Client: The target is the phosphocarrier protein from [Clostridium] aminophilum.

Target sequence: MVTRELTLRNPDGLHIHPSRVLVELVKSHRCSCRLEFKGRDVRMDCVVSLVSQDIRCGDPFLLICDGDDEMEALESITEAVQSGLGDRIDVPSM

Starting minibinder sequence: NSEEKRKLFLKIIYSVLERLENGDDEAEVVAKIKDDDVRIMYMLAFLFIKKYLKEGKSEKEIIELVLDFLERRFPF

Modelled complex:
């Protein structure tokens, strides 16, 4: 089991599109992935679970990967989150 | 654009309120929806409307809260 604290960079938060990107990425790995947000465990293989959490730009969460390719999953998901999960990472409005 | 989006969300919210009042099966309602985005919108509406009803919120407040939620989660 490996963990890493990440910060969401999406200006509109964890809405439907980045949530789908996370689900597809998690399903491509051979490990169990979840996140912890405000003390709650959140499934990362379910779009409704992700979208419902109201994770916003700048919010921290703990990524948890546990399985055969846990290190690869941790690094791949980290890269995806830091790149904006399919959204543009624009400079915040002035 | 945003007028049509808002109409869609309101249609979904009122449909869910009616179905919950009638005791309709949520899984059967959701299973009939072919559009993936619309299906997820229904699933989220069911989730939050049930939560707010259990909390005792008024219908007006529920509609406002769920509409705001859907608008923020489905940017077009």
């Amino acid at each position: 089991m490996v963990t890493r604290e990440l910060t969401l960079r999406n200006p509109d938060g964890l809405h439907i599109h980045p949530s789908r990107v996370l689900v597809e990425l998690v399903k491509s790995h051979r490990c169990s992935c979840r996140l912890e947000f405000k003390g709650r465990d959140v499934r990362m293989d379910c779009v409704v679970s992700l979208v419902s959490q109201d994770i916003r730009c700048g919010d921290p969460f703990l990524l948890i990967c546990d399985g055969d390719d846990e290190m690869e999953a941790l690094e791949s998901i980290t890269e995806a989150v830091q790149s904006g999960l399919g959204d543009r990472i624009d400079v915040p409005s002035m | 654009n945003s007028e049509e989006k808002r109409k869609l969300f309101l249609k979904i919210i009122y449909s869910v309120l009616e179905r919950l009042e009638n005791g309709d099966d949520e899984a059967e309602v959701v299973a009939k929806i072919k559009d993936d985005d619309v299906r997820i919108m229904y699933m989220l509406a069911f989730l939050f409307i049930k939560k707010y009803l259990k909390e005792g919120k008024s219908e007006k407040e529920i509609i406002e809260l769920v509409l705001d939620f859907l608008e923020r989660r489905f940017p077009f």

Consultant: All structures here are computed models, and the binding outcomes drawn from them are predictions, not measurements.

Client: The first candidate is E4A. The binder's Glu4, in helix 1, has no steady contact with the target. Is the variant predicted to improve on the starting design?

Consultant: No, the two are predicted to be roughly equal. Ala4 does not engage the target either, which probably explains the tie. The starting design remains the parent, the best design so far.

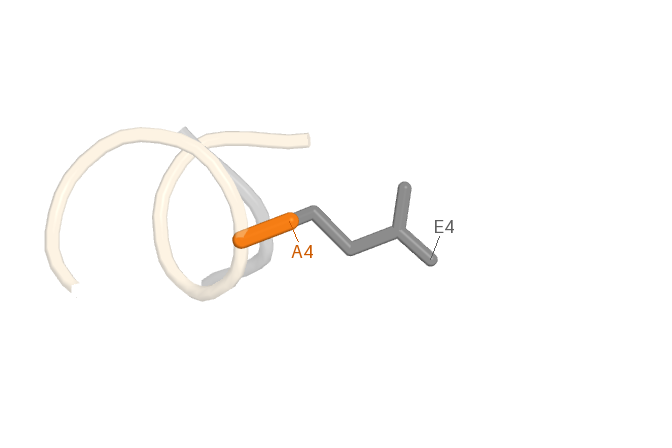
E4A, with no target residue near enough to draw; close-ups show the old side chain in gray, the new one in orange and any target residues in blue. Each close-up shows one of several predicted models, with close polar atoms joined by dashes; the text follows the consensus of the predictions, so the two can differ.

Client: The binder's loop residue Phe74 rests against target Ile16. Is the binder improved by F74S?

Consultant: It appears not; predicted binding worsens. Ser74 only grazes target His15, and neighboring contacts shift. Binder Pro75 moves from target His15 to Ile16, while binder Arg73 trades a hydrogen bond to the backbone of target Val51 for one to that of Asp12. A small polar serine probably cannot replace the ring's hydrophobic cover.

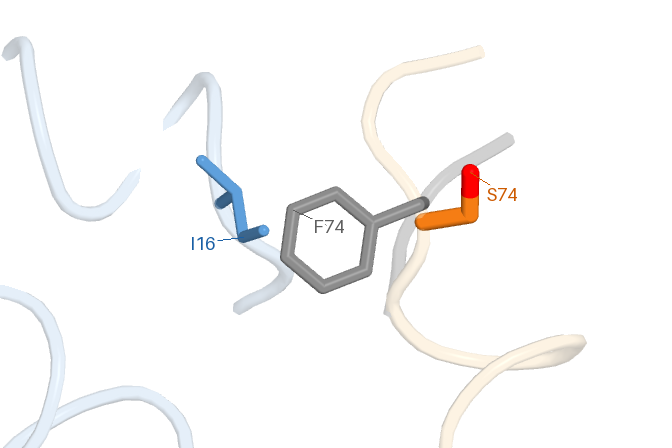
F74S, shown with target Ile16.

Client: Leu47, in the binder's helix 3, just brushes target Ser52. If L47H were adopted, would it be worth keeping?

Consultant: No, predicted binding declines sharply, and the model finds no reliable placement for the binder. So light a contact does not explain so large a loss. Leucine may support the binder's own packing in a way that a polar ring cannot.

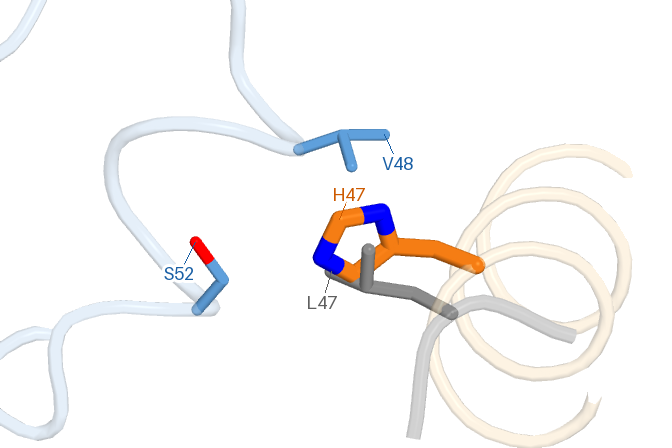
L47H, shown with target Val48 and Ser52.

Client: Arg73, in the binder's helix 4, lies against target Val51 and Asp54 and forms a salt bridge with the latter. It also hydrogen-bonds to the Val51 backbone, and its own backbone bonds to that of target Ile16. Is R73L predicted to improve on the parent?

Consultant: No, it is a predicted step backward. Leu73 keeps the backbone bond to target Ile16 and touches His15 and Val51, but loses arginine's other polar interactions. Those losses need not be the cause, since a bulky, branched side chain may simply fit poorly where the backbones meet.

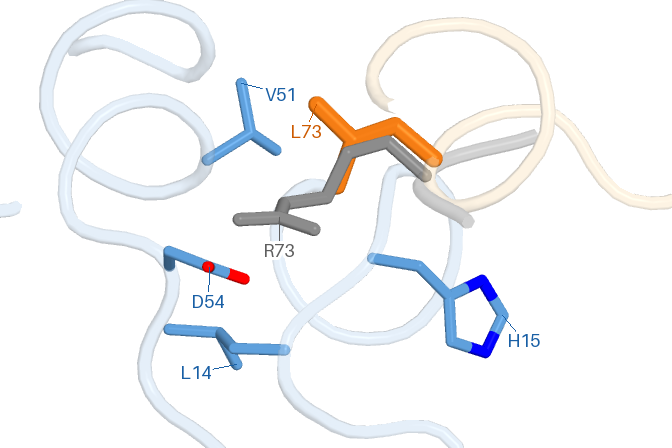
R73L, shown with target Leu14, His15, Val51 and Asp54.

Client: The binder's Ile40, in helix 3, nestles against target Ile16 and Val47. Does I40Q improve the binder?

Consultant: It appears not; computed binding is far worse, with no trustworthy bound arrangement. The likely problem is that glutamine brings a polar amide to a hydrophobic patch, where it would give up water without gaining good hydrogen-bond partners.

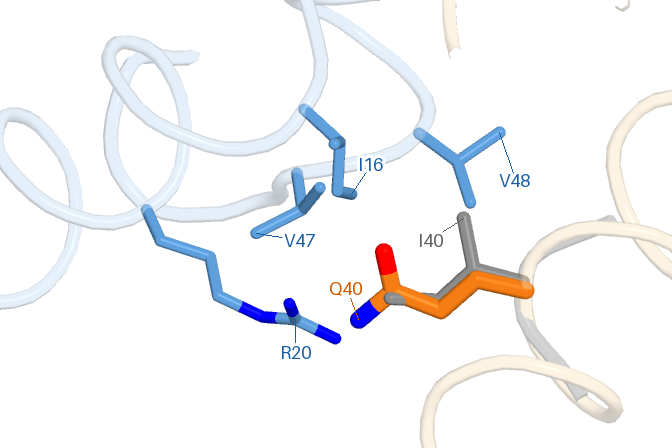
I40Q laid onto the parent's pose, with target Ile16, Arg20, Val47 and Val48.

Client: On the same binder helix, Leu44 contacts target Val51 and Ser52. Would L44F be worth keeping for binding?

Consultant: No, predicted binding falls steeply, and the modeled complex becomes uncertain. Phenylalanine is still hydrophobic, so shape is the likelier issue: its broad, rigid ring may not fit the space that leucine fills.

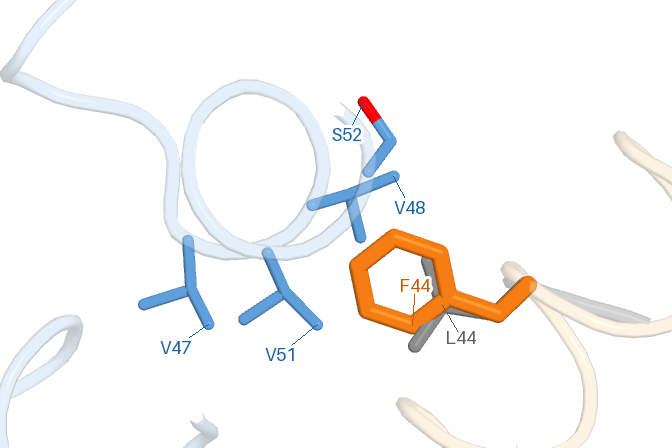
L44F laid onto the parent's pose, with target Val47, Val48, Val51 and Ser52.

Client: Binder Asp37, also in helix 3, makes a salt bridge with target Arg20. Is the D37N candidate expected to beat the parent?

Consultant: No, it is expected to bind less well. Asn37 still hydrogen-bonds to target Arg20, but the charge pairing is gone. Because asparagine is nearly the same size as aspartate, this suggests that the negative charge itself matters.

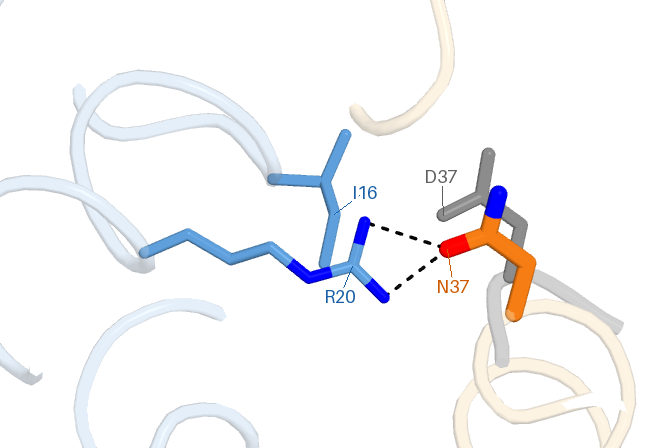
D37N, shown with target Ile16 and Arg20.

Client: Back to binder Leu47 and its glancing contact with target Ser52. Is the binder improved by L47A?

Consultant: It appears not; modeled binding weakens. Ala47 has no lasting contact with the target. Together with the histidine result, this suggests that leucine's hydrophobic bulk helps, perhaps by holding nearby interface side chains in place.

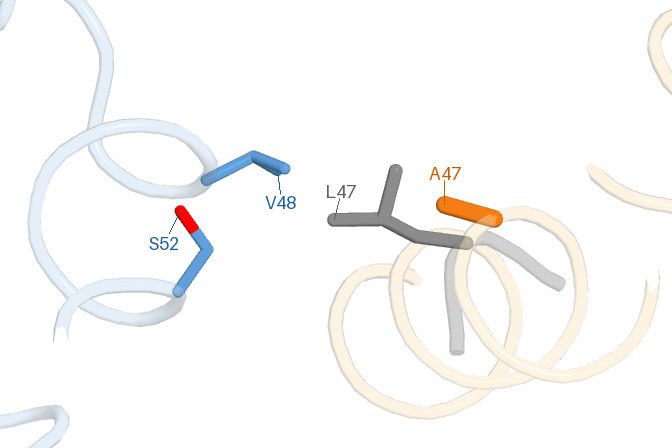
L47A, shown with target Val48 and Ser52.

Client: I40Y replaces binder Ile40, which sits against target Ile16 and Val47. If adopted, would this mutation be worth keeping?

Consultant: No, predicted binding drops a long way, and the binder has no convincing position on the target. Tyrosine is probably too large here. With glutamine also faring badly, the site seems to want a compact, nonpolar side chain.

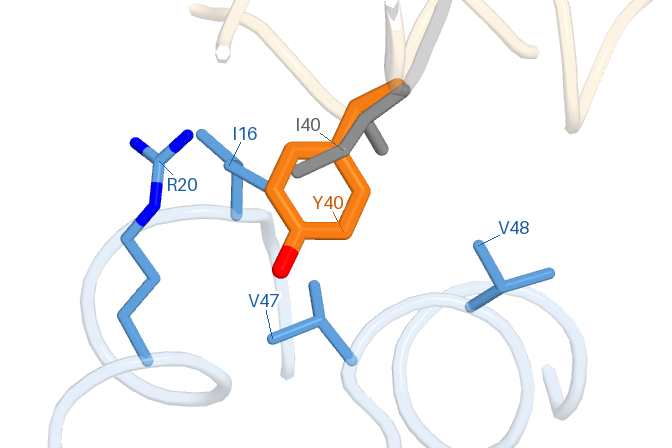
I40Y laid onto the parent's pose, with target Ile16, Arg20, Val47 and Val48.

Client: Phe48, in the binder's helix 3, leans on target Ser52. Is F48Y predicted to be an improvement on the parent?

Consultant: No, the prediction is a large step backward. The complex is too uncertain to read contacts from, so they offer no explanation. Possibly the added hydroxyl, fixed at the tip of a rigid ring, has no suitable place to go.

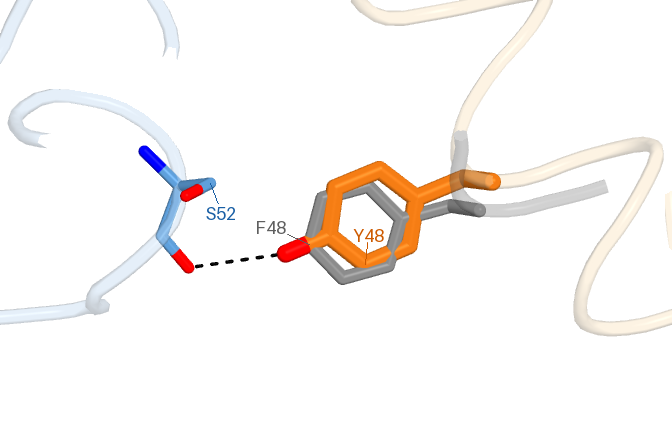
F48Y, shown with target Ser52.

Client: Binder Arg73 has its salt bridge to target Asp54, its packing against Val51 and Asp54, and its hydrogen bonds to the Val51 and Ile16 backbones. Is the binder improved by R73A?

Consultant: It appears so, and the predicted gain is large. Ala73 keeps only the backbone-to-backbone bond with target Ile16, but contacts appear around it: binder Phe69 meets target Asp54, binder Arg72 meets target Arg56, and binder Phe76 meets target His15. A small side chain probably lets this end of the binder settle more snugly, outweighing the lost salt bridge. The R73A candidate becomes the parent.

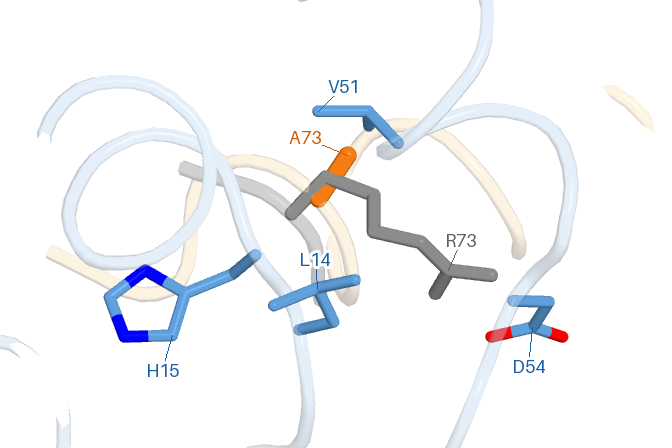
R73A, shown with target Leu14, His15, Val51 and Asp54.

Client: Val30, in the binder's helix 2, makes no consistent target contact. Would V30A be worth adding to this parent?

Consultant: Not especially; predicted binding barely changes. Ala30 is likewise away from the interface, and the binder seems to tolerate the smaller side chain. The parent keeps valine.

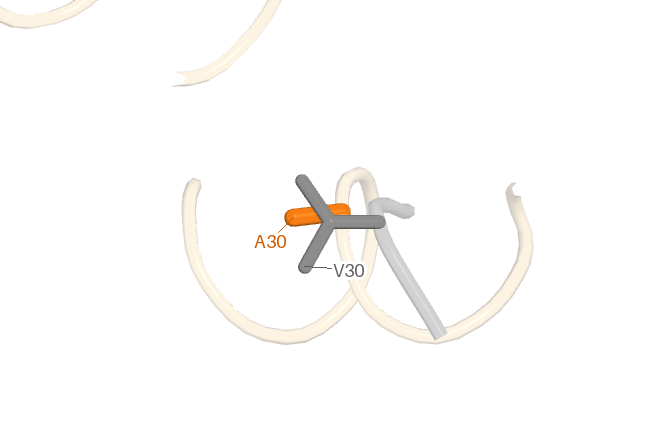
V30A, with no target residue near enough to draw.

Client: L44V changes binder Leu44, the partner of target Val51 and Ser52. Is this candidate predicted to outperform the parent?

Consultant: No, it is predicted to fall behind. Val44 only skims target Val48 and Val51. Binder Phe69 also loses target Val51, and binder Phe76 loses target His15. Valine seems too short where phenylalanine seems too big, which points to a close fit for leucine.

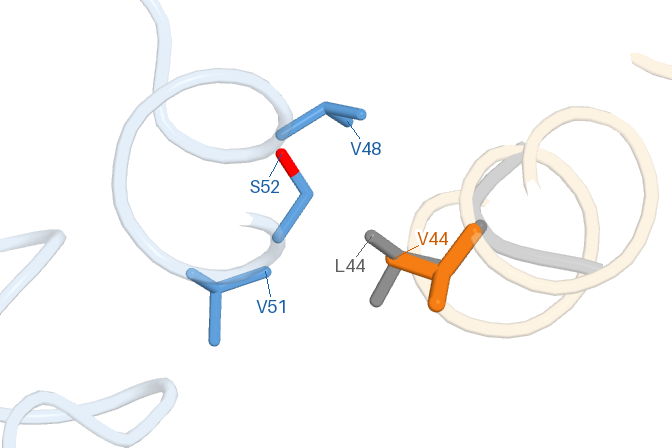
L44V, shown with target Val48, Val51 and Ser52.

Client: E4A comes up again, now alongside R73A, with binder Glu4 still making no steady target contact. Does it improve this binder?

Consultant: It appears not; the prediction is essentially unchanged. Ala4 again stays clear of the target, so this position seems to matter little for binding. The mutation is not carried forward.

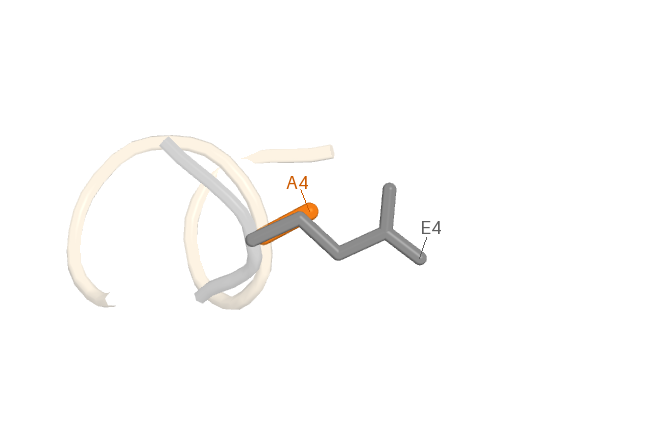
E4A, with no target residue close enough to appear.

Client: The binder's loop residue Pro75 lies against target His15. If P75A were adopted, would it be worth keeping?

Consultant: No, computed binding declines greatly. Ala75 hardly reaches target His15, and binder Arg72 loses its packing against target Arg56, although binder Phe76 picks up target Ile16. Proline's ring offers a contact surface and restricts the backbone, so it may also hold the loop in a useful shape.

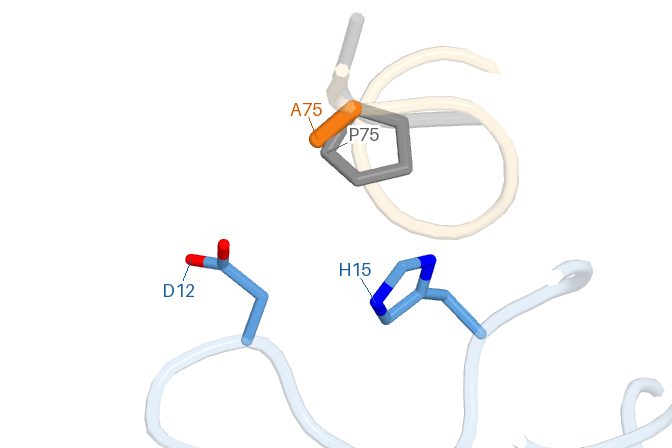
P75A, shown with target Asp12 and His15.

Client: Asp36, in the binder's helix 3, forms a salt bridge with target Arg20. Is D36E expected to improve on the parent?

Consultant: No, expected binding is about equal. Glu36 makes the same salt bridge, presumably because the flexible arginine accommodates the extra length. The parent retains aspartate.

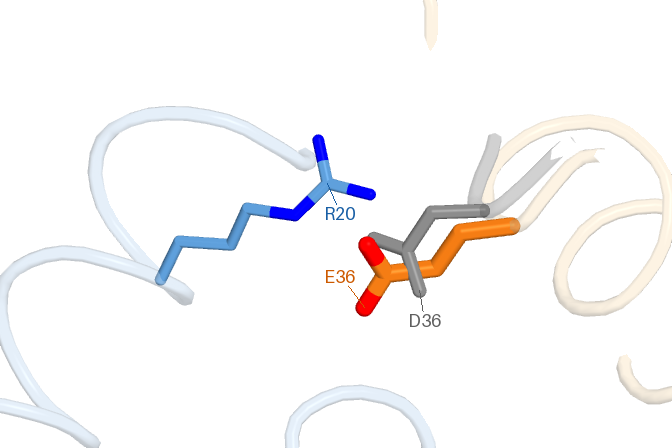
D36E, shown with target Arg20.

Client: Binder Ala73 holds target Ile16 through a hydrogen bond between their backbones. Is the binder improved by A73Y?

Consultant: It appears not; predicted binding is much worse, and no dependable bound structure emerges. The large ring probably forces the backbones apart. That fits alanine also doing better here than arginine or leucine.

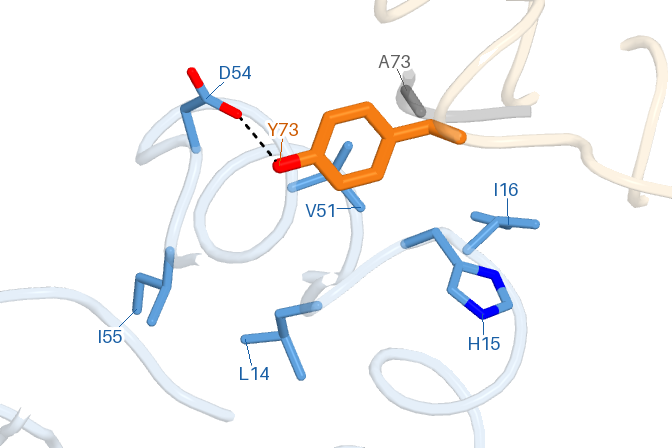
A73Y, shown with target Leu14, His15, Ile16, Val51, Asp54 and Ile55.

Client: F48K replaces binder Phe48, whose ring rests on target Ser52. Would that mutation be worth keeping?

Consultant: Yes, predicted binding improves with it. Lys48 still lies against target Ser52 and adds a hydrogen bond to its backbone. Lysine's flexible chain can probably preserve the packing while steering its amine toward a carbonyl, an adjustment that tyrosine's rigid ring may not allow. This candidate becomes the parent.

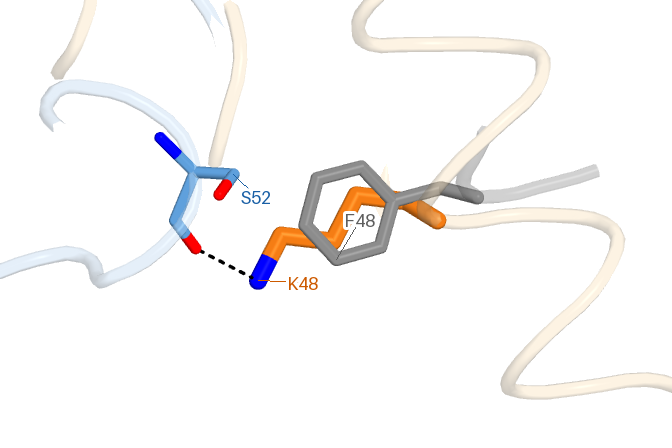
F48K, shown with target Ser52.

Client: Which design is best overall?

Consultant: The one carrying R73A and F48K. It is predicted to bind far better than the starting design, and its interface is modeled with confidence.

Final sequence: NSEEKRKLFLKIIYSVLERLENGDDEAEVVAKIKDDDVRIMYMLAFLKIKKYLKEGKSEKEIIELVLDFLERAFPF

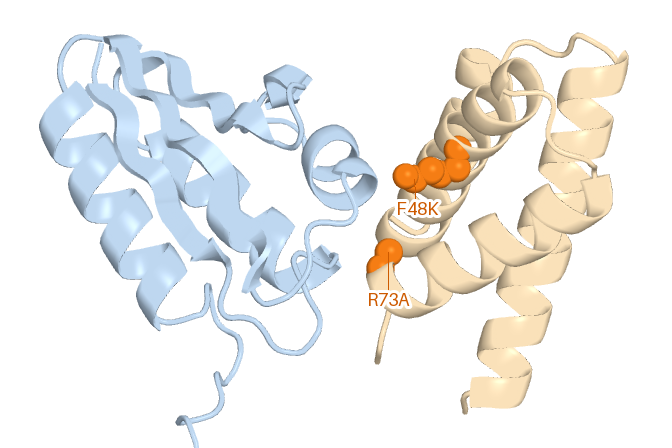
The whole final complex, with the target in pale blue, the binder in pale orange and the side chains changed by R73A and F48K as orange spheres.

Client: What does this target want from a binder?

Consultant: The predictions favor a closely fitted hydrophobic center. In the final model, binder Ile40 covers target Ile16, and binder Leu44 sits against target Val48, Val51 and Ser52. Both positions appear to need aliphatic side chains of about their present size. Binder Met43 and Phe69 extend this surface, though no candidate tests them, and binder Leu47 is worth keeping despite little direct contact.

Around that center, the predictions favor well-placed charges. The binder's acidic residues 36 and 37 pair with target Arg20, with either aspartate or glutamate serving at 36. At binder position 48, lysine, which reaches the backbone of target Ser52, is preferred to either aromatic residue.

Near the binder's C-terminus, they favor a small residue at 73, whose backbone bonds to target Ile16. Binder Phe74 then covers that same isoleucine, and binder Pro75 rests against target Asp12 and His15.

The binder changes that the predictions advise against are bulk at 73, polar or oversized residues at 40, a larger or smaller side chain at 44, histidine or alanine at 47, tyrosine at 48, loss of the charge at 37, and loss of the rings at 74 and 75. Alanine at the distant positions 4 and 30 brings no predicted benefit.